# A helical minibinder against a choice-of-anchor E protein

The binder covers a largely hydrophobic surface on a choice-of-anchor E domain-containing protein from Oxalobacteraceae. A leucine-rich helix near the target's C terminus forms most of this surface and ends in a cluster of basic residues. The site also takes in the preceding loop, part of the N-terminal helix and a patch around the neighbouring strands.

Target sequence: MKNLTKLLLAGTAIAGCNAYANVPTQSYTVNSNVIANAKGNTAGLDFTKFNLSLGTLQSVKITLFSDFNTTISVENLSRNSVSTITGTAGSLLTMTVPTLTQTLTSSGSHVFSEAKFDGVSNFAGTSGGVFTFSGAPFSSTMSYVDLPTLALFSGVGNLHASLVGTSNSSVIGTSGNTRSLVQPMFDAYGSVTYTYALLVPEPENYAMLTAGLGLLGVALRRRKTP

The binder has 87 residues and meets the target with two helices and their connecting loop.

Starting sequence: MKKSKEEKEEEEEFDELIEEIIKFLSEILESMEETLIVMGEGMKSGKIPPTKENLEQYMAQIKIYDILKKQLFKFIKEFIEIKEEEE

Backbone model:
Amino acid sequence: MKNLTKLLLAGTAIAGCNAYANVPTQSYTVNSNVIANAKGNTAGLDFTKFNLSLGTLQSVKITLFSDFNTTISVENLSRNSVSTITGTAGSLLTMTVPTLTQTLTSSGSHVFSEAKFDGVSNFAGTSGGVFTFSGAPFSSTMSYVDLPTLALFSGVGNLHASLVGTSNSSVIGTSGNTRSLVQPMFDAYGSVTYTYALLVPEPENYAMLTAGLGLLGVALRRRKTP
Amino acid sequence: MKKSKEEKEEEEEFDELIEEIIKFLSEILESMEETLIVMGEGMKSGKIPPTKENLEQYMAQIKIYDILKKQLFKFIKEFIEIKEEEE
């Protein structure tokens, strides 16, 4: 009777656990290393893979980031006219793994109002200026649910993603005689958010264990009596 | 007076069945334990958010697991005692 009472209590507890059968999806985020100067850099991004012991991976959300700090320097070389000089700069990050390519474009524009050439080409004074882009990082987010990508991001260790950074610029002045220098500077880093169905003990396991303990209790009682 | 040859053979077959049931239930318990360890480690690391719902589910699963494990261990002890008395 004592063993049967414990089995009935376990059966009641299993009924209570069935109220939790709707196991929600869970998620967590991993961050890559940072590539401080991504132009021409052959380093890649490393992401810790999804731990398959947690459950079944459902999606991978990849966010790329870039702090854009390119500098534009200009000088109006016209002695005859003022110049409105528009400097435009950008960068392109391309991340590649075997199953996907994801890009991030960063860009900015700045207008210089420069007087007639002051006689010195030094990016300063009344005819020159310097501007450095700053602010919040640019970002691009994509989600993936295809099985090859999910498999690629799953397992032990890190996934290494190739990263290529390129830059572009344009400097155009109204005077038509402009000296310029563009110094690209941008970093690269990323994050991956894994969304998965959490693995929990199956209700069937509790039911089988409870039923099996019942059978075992009966069997041991028969074994004790001649 | 000793049991007949037929009675001893039936008991040995029955004991083998009991041992197979114990092995099967032990394997289920081990599987549940492994899952619960991963759940506990996941909440510690933040890979499973330690929300009220997740903690309550985890604690409920641990409580049930402990009850079932204790009962199986008790039955294993009873079986061993039966076998020792026959020796």
């Amino acid at each position: 009777m004592k063993n049967l009472t414990k089995l009935l209590l376990a059966g009641t507890a299993i009924a209570g656990c069935n109220a939790y059968a709707n196991v929600p999806t869970q998620s967590y985020t991993v961050n890559s290393n940072v590539i401080a100067n991504a132009k021409g850099n052959t380093a890649g991004l490393d992401f810790t893979k999804f731990n398959l012991s947690l459950g079944t991976l459902q999606s991978v959300k990849i966010t790329l980031f870039s702090d854009f700090n390119t500098t534009i320097s200009v000088e109006n070389l016209s002695r005859n006219s003022v110049s409105t000089i528009t400097g435009t700069a950008g960068s392109l990050l391309t991340m590649t793994v075997p199953t996907l390519t994801q890009t991030l474009t960063s860009s900015g524009s700045h207008v210089f109002s420069e007087a007639k050439f002051d006689g010195v080409s030094n990016f300063a004074g009344t005819s020159g200026g310097v501007f450095t882009f700053s602010g919040a990082p640019f970002s691009s987010t994509m989600s993936y649910v295809d099985l090859p990508t999910l498999a690629l991001f799953s397992g032990v260790g890190n996934l290494h993603a190739s990263l290529v950074g390129t830059s572009n610029s344009s400097v155009i002045g109204t005077s038509g005689n402009t000296r310029s220098l563009v110094q690209p500077m941008f970093d690269a880093y990323g994050s991956v958010t894994y969304t998965y169905a959490l693995l929990v003990p199956e209700p069937e396991n509790y039911a089988m264990l409870t039923a099996g303990l019942g059978l075992l209790g009966v069997a041991l009682r028969r074994r004790k009596t001649p | 007076m000793k049991k007949s040859k037929e009675e001893k053979e039936e008991e040995e077959e029955f004991d083998e069945l009991i041992e197979e049931i114990i092995k099967f239930l032990s394997e289920i318990l081990e599987s549940m334990e492994e899952t619960l360890i991963v759940m506990g480690e996941g909440m510690k690391s933040g890979k499973i958010p330690p929300t009220k719902e997740n903690l309550e589910q985890y604690m409920a699963q641990i409580k049930i697991y402990d009850i079932l494990k204790k009962q199986l261990f008790k039955f294993i002890k009873e079986f061993i005692e039966i076998k020792e008395e026959e020796e």

All structures and effects on binding described here are computed, not measured. Each mutant is compared with the parent sequence, meaning the best design up to that point.

## Mutant 1

Pro49Ala with Leu72Ser comes out far behind in the prediction. In the parent, loop residue Pro49 rests against target Gln26, and Leu72 of helix 2 meets target Leu213. The mutant cannot be placed reliably, so a looser loop and lost hydrophobic packing are only possible explanations.

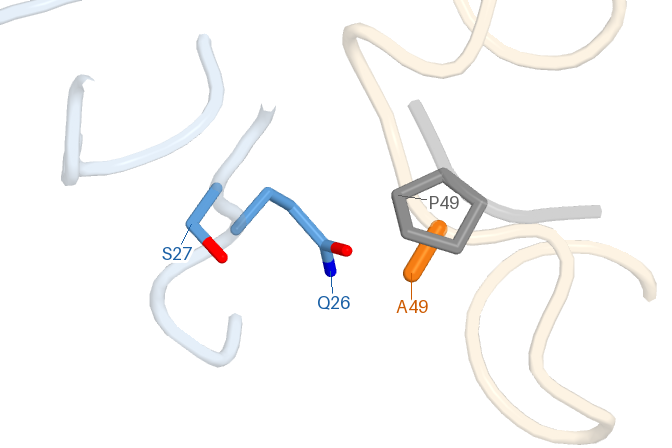
Pro49Ala overlaid on the parent's pose near target Gln26 and Ser27, with the old side chain gray, the new one orange and target residues blue. Dashes in these pictures mark polar contacts in a single prediction; a bond that most other predictions lack is treated as absent in the text.

## Mutant 2

With Val38Ile, Pro49Ser, Gln71Asn and Glu86Leu, the modelled interaction gets much weaker. The original residues span the site, from Val38 against target Leu54 to Glu86 paired with target Arg223. Leucine cannot make that salt bridge, but the binding geometry is too uncertain to assign blame.

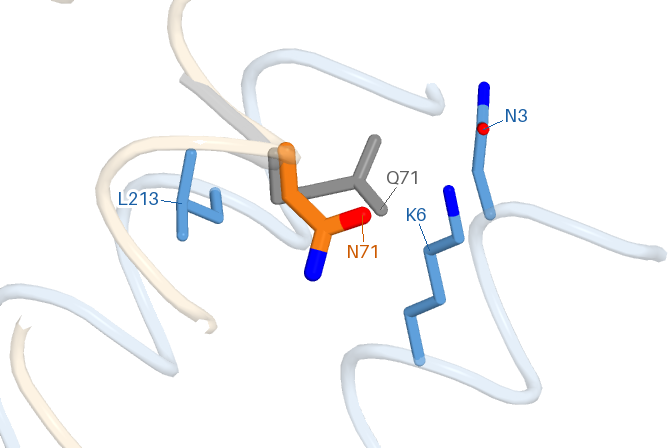
Gln71Asn overlaid on the parent's pose, with target Asn3, Lys6 and Leu213.

## Mutant 3

Asp15Glu, Ile64His, Phe75Trp and Ile82Glu together fall far behind in the prediction. The parent's Ile64 touches target Ala13, Cys17 and Tyr206, while its Phe75 lies among the target's leucines. Added polarity or bulk may fit poorly there, although no dependable arrangement emerges to confirm it.

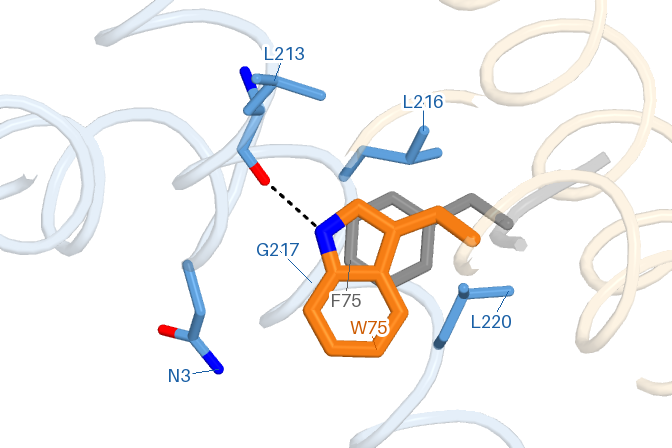
Phe75Trp with target Asn3, Leu213, Leu216 and Leu220.

## Mutant 4

Combining Asp15Glu, Met32Trp, Gln61His and Glu86Gln greatly weakens the modelled interaction. In the parent, Met32 and Gln61 converge from different helices on target Tyr206. Tryptophan might crowd this junction, and Gln86 lacks the charge that complemented target Arg223, but the mutant's placement is unresolved.

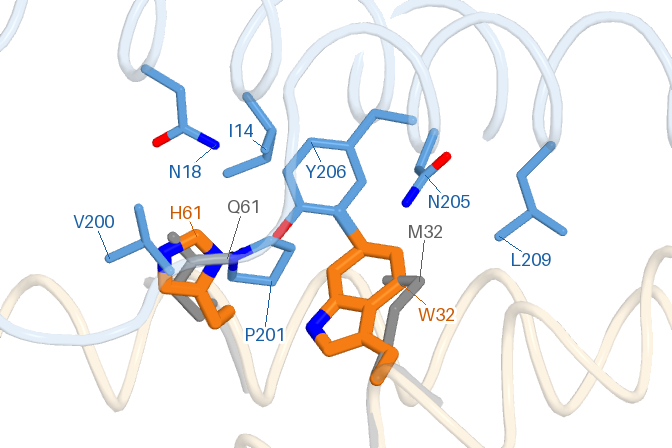
Gln61His and Met32Trp with target Pro201, Asn205, Tyr206 and Leu209.

## Mutant 5

Met32Phe, Gln57Arg, Leu68Val and Leu72Ala leave the design far behind in the prediction. Both binder leucines originally reach target Leu213, so shortening them could hollow out the interface. Again, the model offers no trustworthy new contacts.

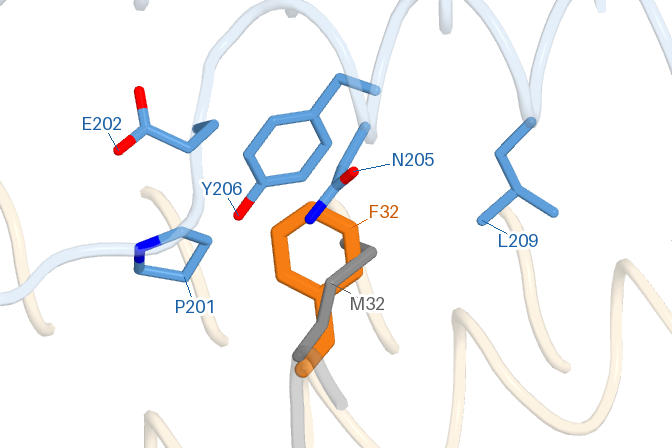
Met32Phe overlaid on the parent's pose, with target Pro201, Asn205, Tyr206 and Leu209.

## Mutant 6

With Glu11Asp, Glu12Lys, Gln57Leu and Gln61His, the modelled interaction gets stronger. Binder His61 keeps glutamine's hydrogen bond to target Tyr206 and contact with Pro201, and now also reaches Val200. A ring that can hydrogen-bond plausibly suits this mostly nonpolar corner. Binder position 57 trades target Tyr20 for glancing contacts with Pro24, Leu198 and Val200.

On helix 1, Asp11 preserves the salt bridge to target Arg223, and position 12 still has no lasting partner. Binder Phe24 gains target Met208, while binder Phe14 loses target Ala219 and Arg223. No single substitution can take the credit, and His61 did not rescue mutant 4. All four pass into the new parent sequence.

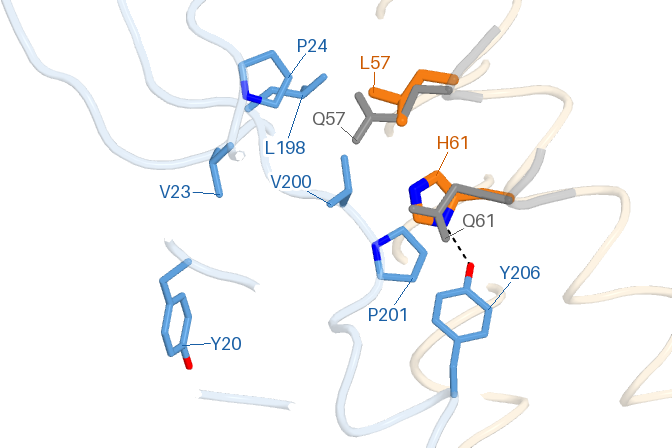
Gln61His and Gln57Leu with target Tyr20, Val200, Pro201 and Tyr206.

## Mutant 7

Lys47Gln with Ile64Met comes out ahead in the prediction. In the binder's loop, Gln47 retains contact with target Tyr28 and Leu54 and the backbone hydrogen bond to Tyr196, and adds a hydrogen bond to target Asn51. On helix 2, Met64 reaches target Ala13 as well as Tyr206, probably because it is longer and more flexible than isoleucine. Either change could account for the gain, and both join the parent sequence.

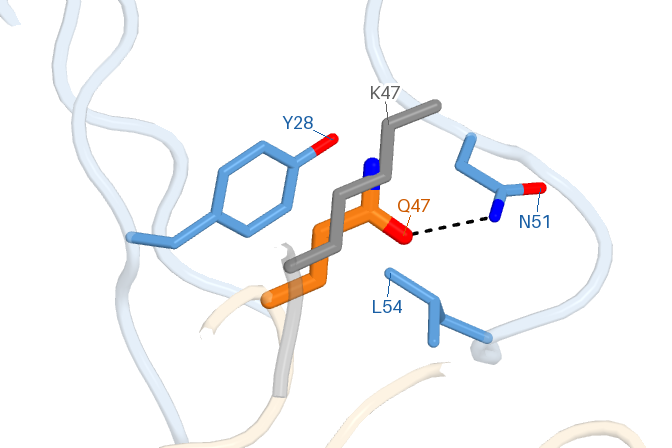
Lys47Gln with target Tyr28, Asn51 and Leu54.

## Mutant 8

Ile22Arg and Ile28Tyr make the modelled interaction much weaker. Both lie on helix 1, facing the target's leucine-rich helix. Arg22 gives up target Leu216, while Tyr28 keeps target Leu209 but exchanges Asn205 and Met208 for Ala19. The whole binder shifts, suggesting that this face accommodates the charge, the bulk or both poorly.

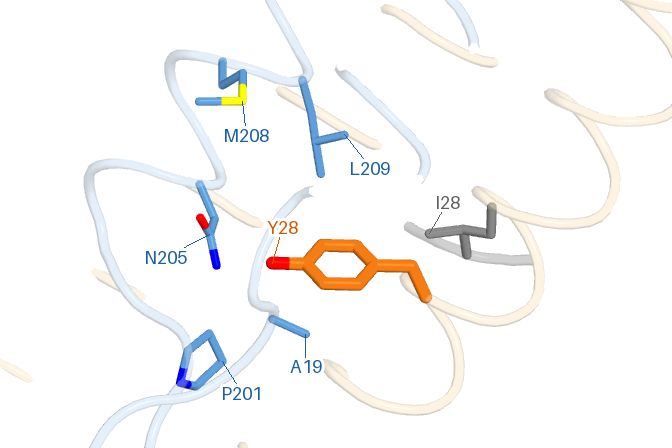
Ile28Tyr with target Ala19, Asn205, Met208 and Leu209.

## Mutant 9

Asn54Arg plus Leu68Pro lands far behind in the prediction. Binder Arg54 touches target Gln26 without the former hydrogen bond. Binder Pro68 keeps target Leu209 but loses Tyr206 and Leu213, and, having no backbone NH, may distort helix 2. The binder's Gln47 also lets go of target Tyr28 and Asn51.

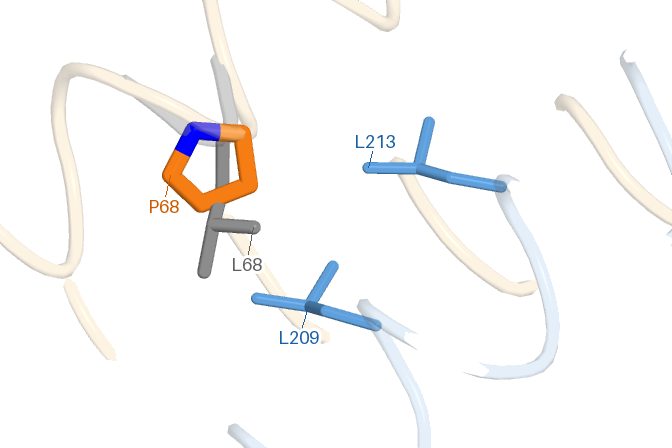
Leu68Pro with target Leu209 and Leu213, the parent overlaid on the mutant's pose.

## Mutant 10

After Gln47Glu and Glu78Ser, the modelled interaction gets far weaker. Binder Glu47 keeps glutamine's partners, whereas Ser78 on helix 2 loses a salt bridge to target Lys224 and only grazes Leu220 and Arg221. The binder shifts, shedding helix 1 contacts. The missing charge pair is a plausible cause, though the new charge in the loop could also matter.

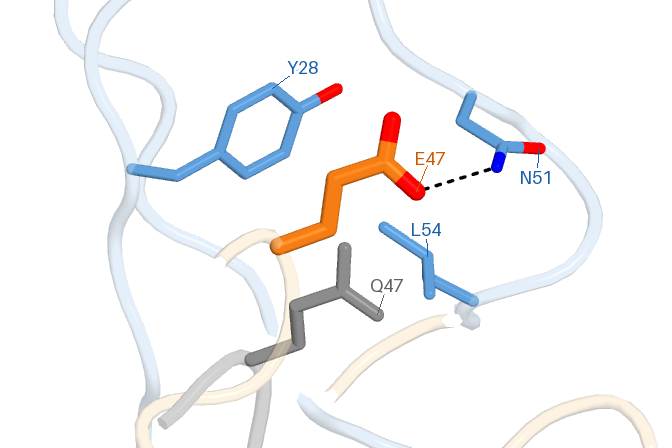
Gln47Glu with target Tyr28, Asn51 and Leu54.

## Mutant 11

Gln71Glu with Phe75Ala comes out about level in the prediction, and the parent sequence is retained. Binder Glu71 still meets target Leu213. Binder Ala75 keeps target Leu216 but loses the ring's contacts with target Asn3, Leu213, Gly217 and Leu220. The contacts do not explain why this costs so little, but they show that a well-connected side chain need not be indispensable.

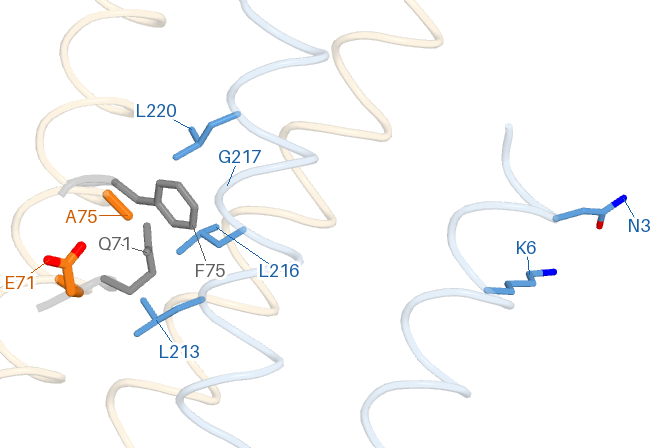
Phe75Ala and Gln71Glu with target Lys6, Leu213, Leu216 and Leu220.

## Mutant 12

Ile18His, Leu57Asp, His61Tyr and Phe75Val sharply weaken the modelled interaction. In the current parent, Leu57 lies against target Tyr20 and Val23, and the charged aspartate holds neither. Binder Tyr61 keeps histidine's neighbours, though its hydrogen bond to target Tyr206 now involves backbone. Binder His18 and Val75 both lose target Leu220, so reduced hydrophobic coverage is a reasonable reading.

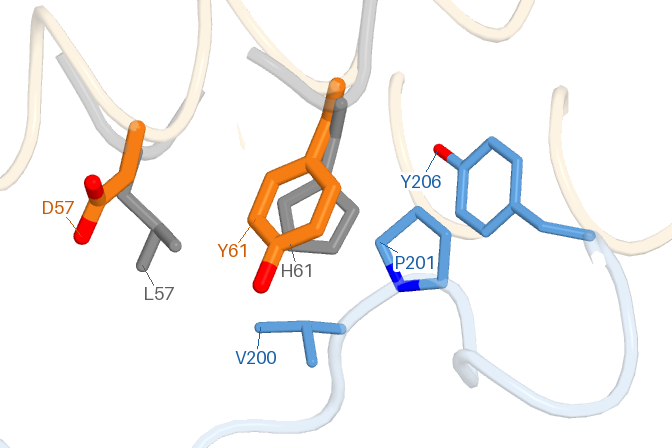
His61Tyr and Leu57Asp with target Val200, Pro201 and Tyr206, the parent overlaid on the mutant's pose.

## Mutant 13

Met39Pro, Leu68Gln, Lys74Thr and Phe75Leu finish far behind in the prediction. Binder Gln68 hydrogen-bonds to target Thr210 but loses Tyr206. Binder Leu75 still reaches the target's leucines, and Thr74 makes no stable contact. On helix 1, Pro39 meets target Leu198 and Leu199 instead of Val200. It may disturb the adjoining binder loop, where Gln47 loses target Tyr28 and Tyr196.

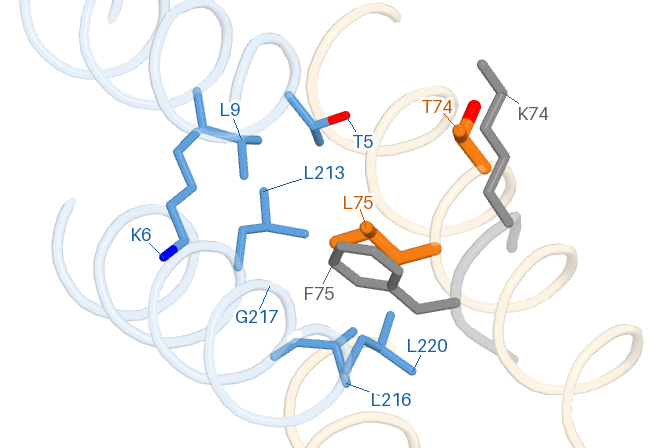
Phe75Leu and Lys74Thr with target Lys6, Leu213, Leu216 and Leu220.

## Mutant 14

With Leu36Gly, Pro49Ser, Leu68Phe and Lys74Met, the modelled interaction gets weaker. Binder Phe68 keeps leucine's partners, and Met74 removes a positive charge near target Lys6. However, binder Gly36 abandons target Pro201, and Ser49 in the loop merely brushes target Gln26 and Ser27. Lost packing and a more flexible backbone may outweigh any electrostatic relief.

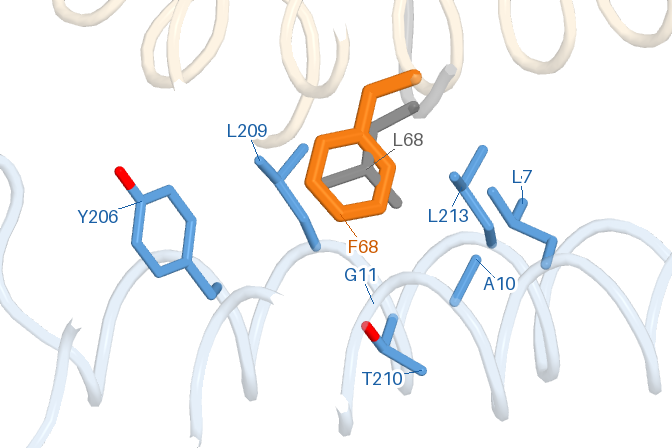
Leu68Phe with target Tyr206, Leu209, Thr210 and Leu213.

## Mutant 15

Pro49Thr with Phe75Val comes out behind in the prediction. Binder Thr49 only skims target Gln26 and Ser27, while binder Val75 retains just target Leu216 and Leu220. Since alanine at 75 is tolerated alongside Gln71Glu, suspicion falls on losing the proline, although valine's low helix propensity could contribute.

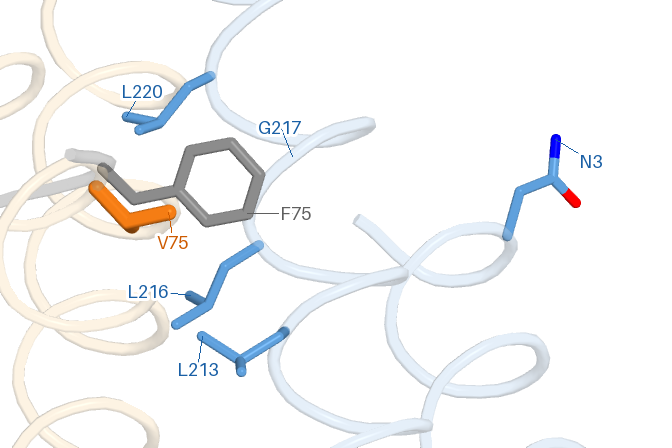
Phe75Val with target Asn3, Leu213, Leu216 and Leu220.

## Mutant 16

Glu10Phe and Ile21His leave the modelled interaction much weaker. On helix 1 of the parent, Glu10 forms a salt bridge with target Arg222 and Ile21 sits against target Leu216. Neither replacement finds a consistent partner. The binder shifts and its Phe14 and Ile18 lose contacts too, suggesting that one or both original residues help hold the helix in register.

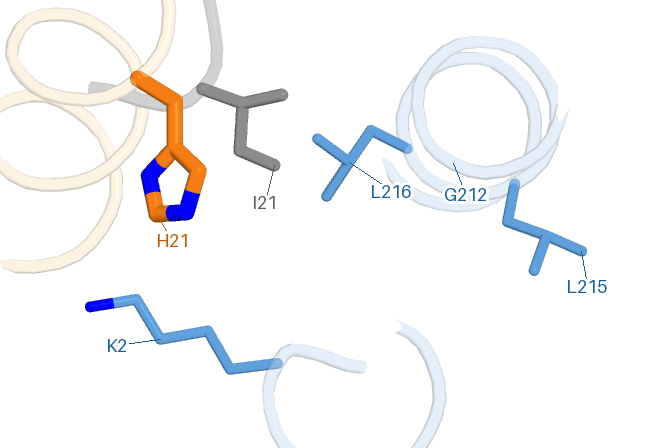
Ile21His with target Gly212, Leu215 and Leu216.

## What the target wants from a binder

The best design is mutant 7, far ahead of the start in the prediction. It carries Glu11Asp, Glu12Lys, Lys47Gln, Gln57Leu, Gln61His and Ile64Met, and its interface is modelled with confidence.

Final sequence: MKKSKEEKEEDKEFDELIEEIIKFLSEILESMEETLIVMGEGMKSGQIPPTKENLELYMAHIKMYDILKKQLFKFIKEFIEIKEEEE

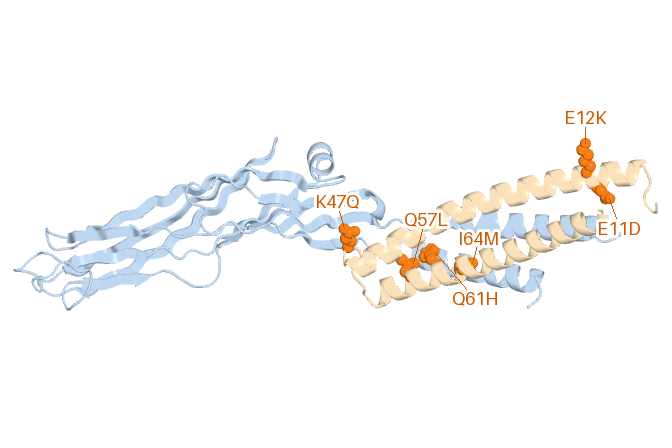
The final complex, with the target pale blue, the binder pale orange and side chains that differ from the start as orange spheres.

The predictions favor an aliphatic face, formed by binder Ile18, Ile21, Ile22, Leu25, Ile28, Leu68 and Leu72, along the target's leucine-rich helix. Around target Pro201 and Tyr206, they favor flexible nonpolar side chains at binder positions 32 and 64, with a hydrogen-bonding histidine at 61. Acidic binder residues at 10, 11, 15, 78 and 86 complement target Arg222, Arg223 and Lys224. In the binder's loop, the preferred combination is a neutral hydrogen-bonding side chain at 47 and proline at 49.

The changes to avoid appear to be charged or polar groups on the aliphatic face, proline or glycine within the helices, and loss of the acidic partners. Every mutant replacing binder Pro49 or Leu68 falls behind, whereas Phe75 can give up its ring in at least one setting. Because substitutions always come in groups, each of these positional preferences remains an inference.